# Designing a minibinder against a Herpetosiphon HTH protein

The target is an HTH cro/C1-type domain-containing protein from Herpetosiphon.

Target sequence: MSKRIFRNNLDEIMWRRKIQVTDLSKLTNISQSRISAIKNNPYINLTSDTIARFCEALGISLADFGDLVEIEENPESKIELAHLTAA

Starting binder sequence: SVNERFVRIVAETTATAGILSFAGDKEGLRAVLERGYRESAELNPEDAIADVEFLREAALGYVDDPEDREMVTEVAAEMIRELQ

Computed backbone of the complex, before any changes:
Amino acid sequence: MSKRIFRNNLDEIMWRRKIQVTDLSKLTNISQSRISAIKNNPYINLTSDTIARFCEALGISLADFGDLVEIEENPESKIELAHLTAA
Amino acid sequence: SVNERFVRIVAETTATAGILSFAGDKEGLRAVLERGYRESAELNPEDAIADVEFLREAALGYVDDPEDREMVTEVAAEMIRELQ
């Protein structure tokens, strides 16, 4: 039993393009703190508006922005992902 | 920094909410949501409503029980009303 969840590539894109949080904040009109939270948790729940702002600002497709990854369908899998971001 | 503190507020609030919802602890869930929303609003007052909305959406990723999801939304709405 598995399901797929979204994993964003924002941190990798920013690293590859040498884009700073401050620059992306100006381009997207998303605060630096929220961008920091997003890049530090690739599994964070995002609204479609937020995804669209990143894609438009970066000139990328949805497929470039993120991928579907498989996880086991149980509550422990989500808690385990939250632990990865608690560091 | 403000960014680092916000990252911690989001991570701690969402992880704790997920644990408490899984355990069925409704009083604990409400308390952690109230604290998380308040801390985010106080951290950056000029963007407080947007930050509360962001945290609400993040917490919904870790809470599956329909009644608890209503609480996530309700507590955020209460905080937003206080900010207006």

All structures and outcomes here are computed predictions, and none has been checked by experiment.

## Design 1

Mutating the binder from F to M at position 6 and F to L at position 54 makes predicted affinity far lower. In the parent sequence, F6 on helix 1 rests against target S33, R34 and A37, while F54 on helix 3 covers target R34, A37, I38 and I44. The model cannot place the mutant reliably. Both replacements are hydrophobic, so ring shape may matter, though their effects cannot be separated.

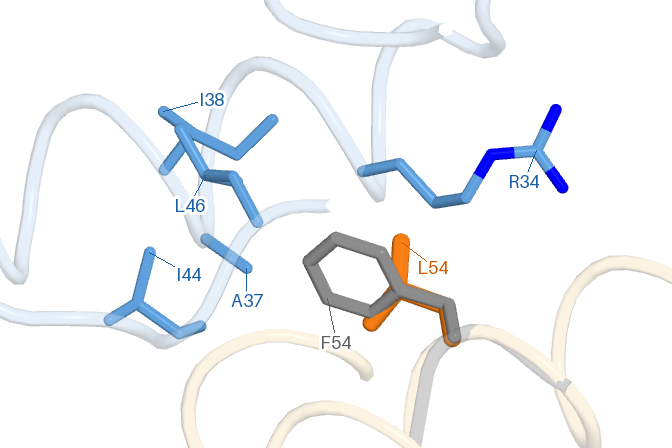
F to L at position 54, overlaid on the parent's pose near target R34, A37, I38 and I44, with the old side chain gray, the new one orange and target residues blue. The close-ups each come from a single predicted structure, whose polar contacts are dashed; the description keeps to bonds found in a majority of the models.

## Design 2

With H replacing F at position 54, the binder ranks far worse and has no dependable binding geometry. Histidine keeps a ring, but a smaller, polar one, which probably suits the nonpolar surface of target A37, I38 and I44 poorly.

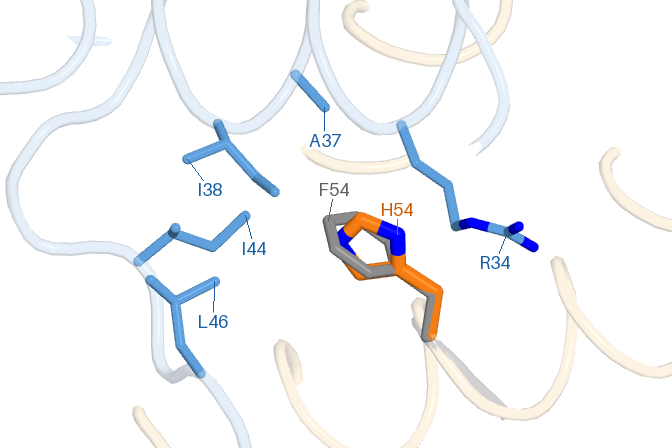
F to H at position 54, overlaid on the parent's pose beside target R34, A37, I38 and I44.

## Design 3

V to I at position 7, together with A to S at position 58, gives a much poorer predicted binder. V7 lies against target S36, A37 and N40, and A58 against target I44. The mutant's placement is uncertain. Extra bulk at 7 or a hydroxyl beside the target's isoleucine could each be responsible.

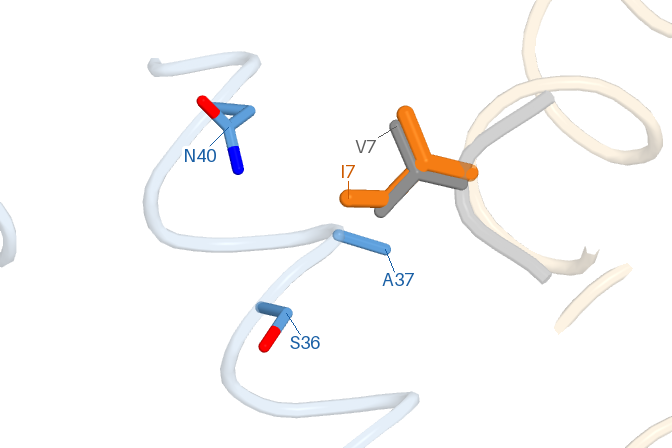
V to I at position 7, with target S36, A37 and N40.

## Design 4

Changing V to I at position 10 lowers predicted affinity. On helix 1, valine only grazes target I44, and isoleucine grazes both A37 and I44. Binder N3 gains contact with target S36, but binder Y62 loses its hydrogen bond to target N41. The extra methyl group may shift the fit without adding useful packing.

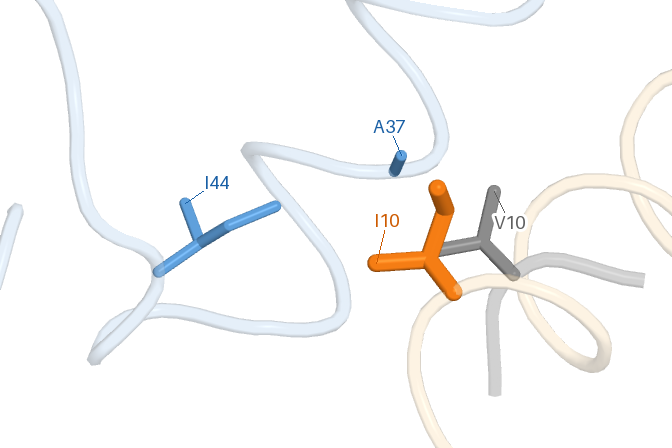
V to I at position 10, with target A37 and I44.

## Design 5

F to N at position 22 makes the design more likely to bind, by the model. Phenylalanine on helix 1 leans against target P75. Asparagine keeps that contact and adds a hydrogen bond to the proline's backbone, which plausibly explains the gain. This design becomes the parent sequence.

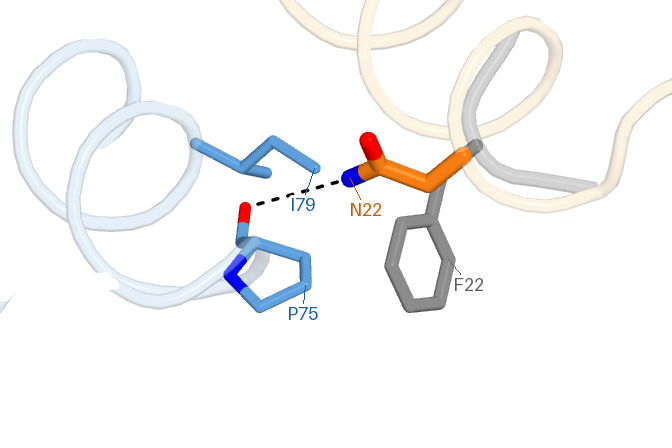
F to N at position 22, with target P75 and I79.

## Design 6

The design with A to S at position 50 ranks far worse. Both side chains, on helix 3, only brush target R34, so the contacts do not explain the drop.

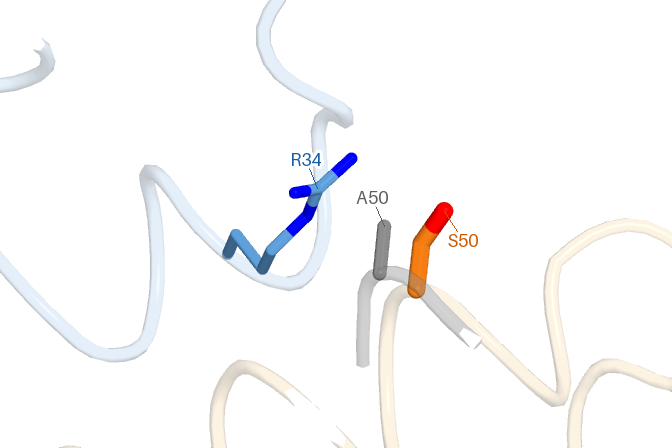
A to S at position 50, with target R34.

## Design 7

Predicted affinity is higher after N to Q at position 44 and A to E at position 50. In a binder loop, N44 hardly reaches target S33, whereas the longer glutamine hydrogen bonds to it. E50 remains in marginal contact with target R34, although their opposite charges could help. Neither mutation can be credited alone, and both enter the parent sequence.

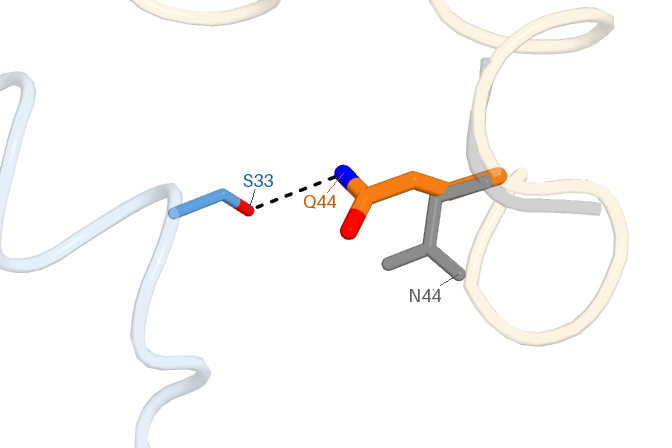
N to Q at position 44, with target S33.

## Design 8

Combining F to E at position 54 with E to S at position 57 leaves the binder far less likely to bind, by the model. No convincing complex emerges. Glutamate at 54 might complement target R34, but it would also put a charge against I38 and I44. In the parent, binder E57 touches target T47 and makes a backbone hydrogen bond to target N45, so shortening it may cost something too.

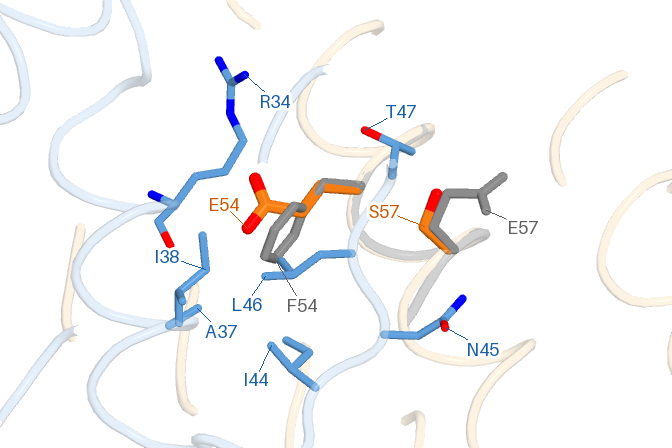
F to E at position 54 and E to S at position 57, overlaid on the parent's pose near target R34, I38, I44, N45 and T47.

## Design 9

E to L at position 50 and D to Y at position 64 yield a far poorer predicted binder, whose position on the target is unresolved. The mutations remove an acid near target R34 and the salt bridge from binder loop residue D64 to target K78. Either the lost charges or the new hydrophobic side chains could be the cause.

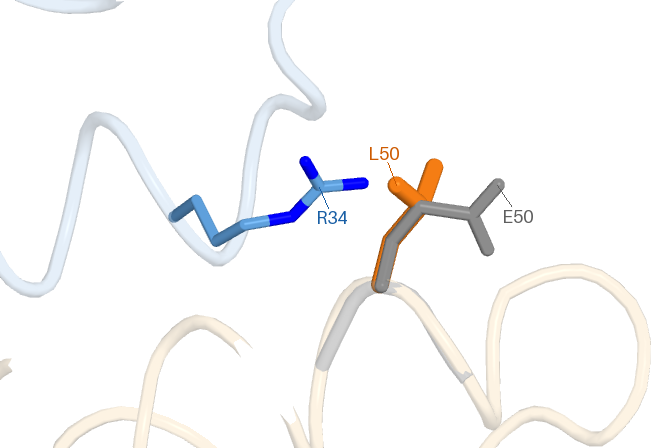
E to L at position 50, overlaid on the parent's pose beside target R34.

## Design 10

With A to L at position 11 and G to T at position 61, predicted affinity is about the same. A11 has no lasting target contact, while leucine reaches target N41, T85 and A86. G61 skims target N45 and K78, while threonine meets I44 and hydrogen bonds to the N45 backbone.

Elsewhere, binder V10 settles against target A37 and binder E57 gains a hydrogen bond to N45, but the V7 contact with target N40 and the Y62 bond to target N41 disappear. Gains and losses may cancel, and the parent sequence stays.

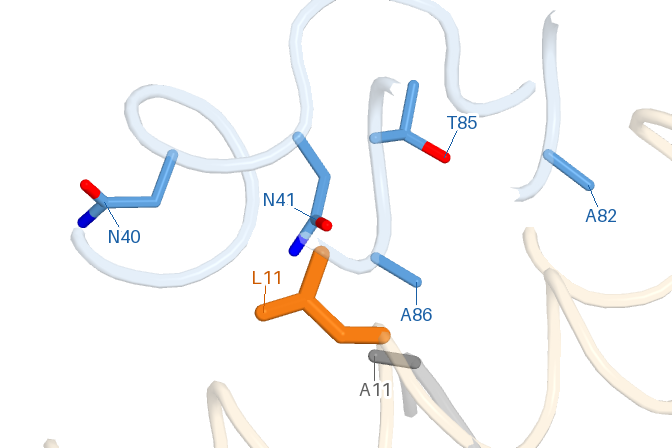
A to L at position 11, with target N40, N41, A82, T85 and A86.

## Design 11

Mutating Q to S at position 44 and F to W at position 54 makes the design rank much worse, with no trustworthy docking. Serine is probably too short to keep glutamine's bond to target S33, and tryptophan may be too large for the patch around target A37 and I38. Either could account for the result.

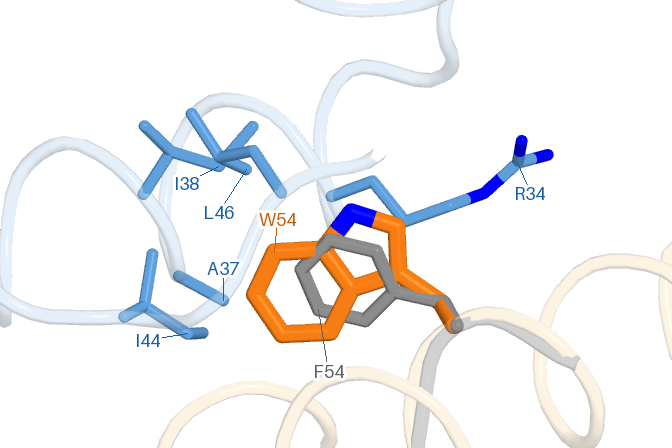
F to W at position 54, overlaid on the parent's pose near target R34, A37, I38 and I44.

## Design 12

N to S at position 3 and T to M at position 14, both on helix 1, leave the ranking essentially unchanged. Serine still touches target S33 but gives up asparagine's contact with Q32 and its bond to the S33 backbone. Methionine reaches target I44, whereas threonine has no consistent partner. Binder V7 and Y62 again lose their links to target N40 and N41. The new hydrophobic contact may offset these losses, and neither mutation is kept.

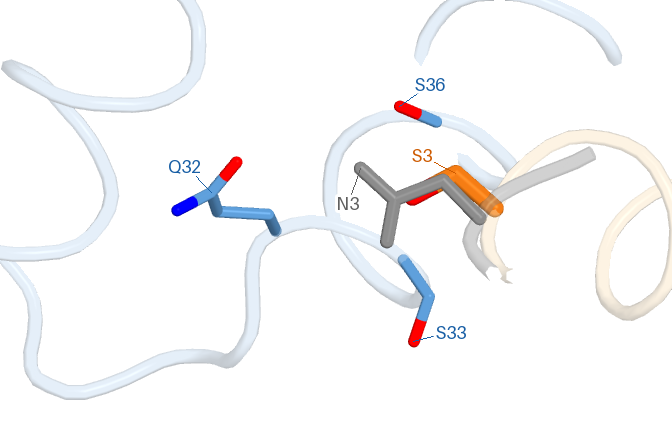
N to S at position 3, with target Q32, S33 and S36.

## Design 13

Predicted affinity falls steeply with F to Y at position 54 and A to S at position 58. The model finds no firm arrangement for the complex. Each mutation adds a hydroxyl to a side chain lying against target I44, where burying polar groups is probably costly. Serine at 58 also appears in design 3, so tyrosine cannot be singled out.

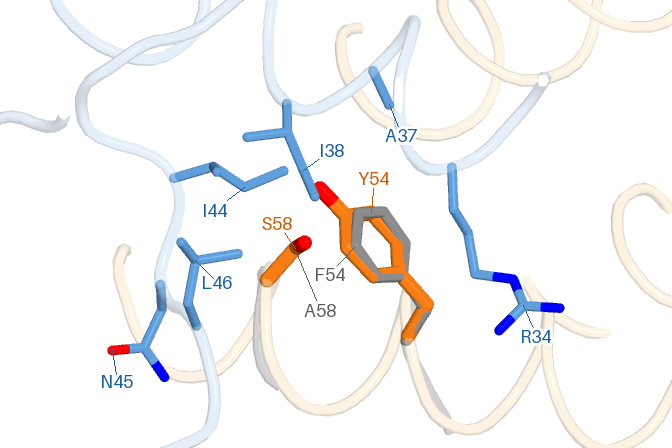
F to Y at position 54 and A to S at position 58, overlaid on the parent's pose near target R34, A37, I38, I44 and N45.

## Design 14

D to E at position 47, paired with D to S at position 64, gives a better predicted binder. In the current parent, binder loop residue D47 sits at the fringe of target S31 and R34. The longer glutamate hydrogen bonds to S31 and forms a salt bridge with R34. S64 makes no regular target contact, so the bridge to target K78 is evidently dispensable here. Glutamate's reach is a plausible source of the gain, though it is not tested alone. Both mutations join the parent sequence.

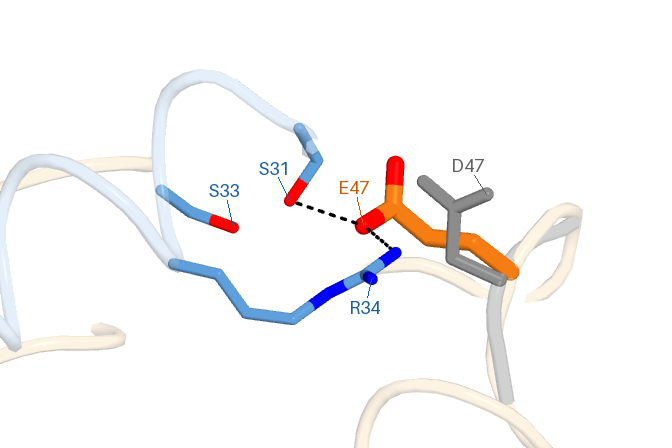
D to E at position 47, with target S31, S33 and R34.

## Design 15

After E to W at position 50, the design is much less likely to bind, by the model, and lacks a well-defined binding mode. Glutamate only brushes target R34. Tryptophan's bulk could interfere there, but size cannot explain the drop with serine in design 6, so this position's sensitivity remains unexplained.

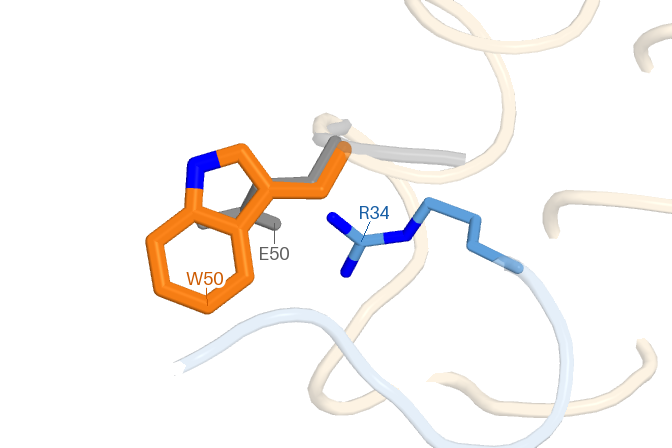
E to W at position 50, overlaid on the parent's pose beside target R34.

## Design 16

R to E at position 5 and A to V at position 15 produce no appreciable change in predicted affinity. On helix 1, neither residue at 5 engages the target steadily. A15 grazes target I79, while valine rests against target H83. The pair appears tolerated but is not carried forward.

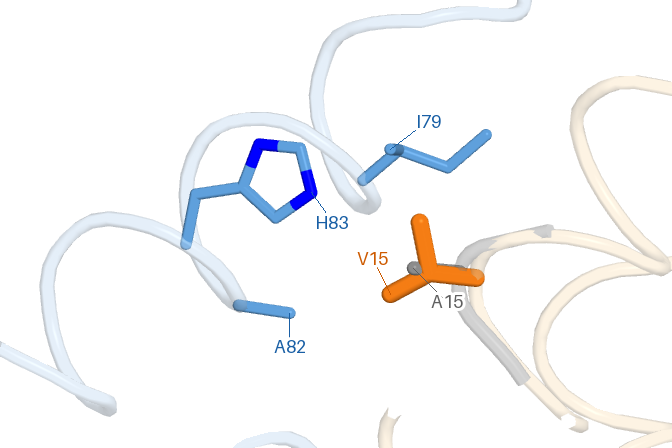
A to V at position 15, with target I79, A82 and H83.

## The final design and what the target wants

Design 14 is the best overall. It ranks far better than the start, and its interface is predicted with confidence. It carries F to N at position 22, N to Q at 44, D to E at 47, A to E at 50 and D to S at 64.

Final binder sequence: SVNERFVRIVAETTATAGILSNAGDKEGLRAVLERGYRESAELQPEEAIEDVEFLREAALGYVSDPEDREMVTEVAAEMIRELQ

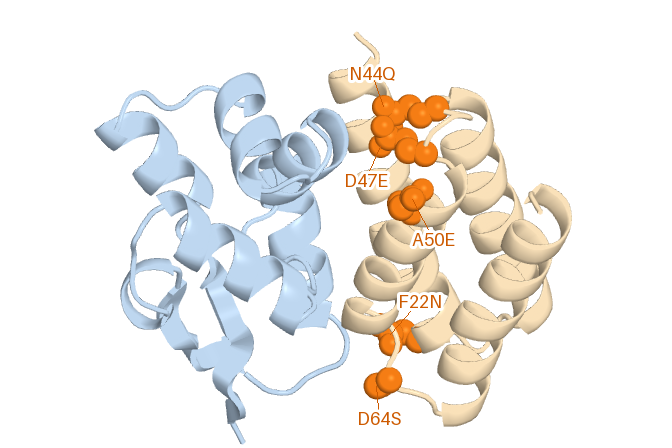
The final complex, with the target pale blue, the binder pale orange and side chains that differ from the start as orange spheres.

The predictions favor a closely fitted nonpolar core. Binder F54 covers target R34, A37, I38 and I44, flanked by F6, V7 and the small A58. Every design that replaces F54 ranks far worse, although only histidine is tested alone. Binder I19 and Y62 extend the packing to target I79, with Y62 also bonding to N41, and binder N3 and E57 contribute hydrogen bonds involving backbone atoms.

Around this core, the predictions favor polar side chains that reach a partner: binder N22 to the backbone of target P75, Q44 to target S33, E47 to target S31 and R34, and D51 to R34. They argue against hydroxyls or charges at binder positions 54 and 58, isoleucine at 10, and serine or large hydrophobic residues at 50. Added hydrophobic contacts at 11, 14 and 15 bring no net predicted benefit in the combinations tried.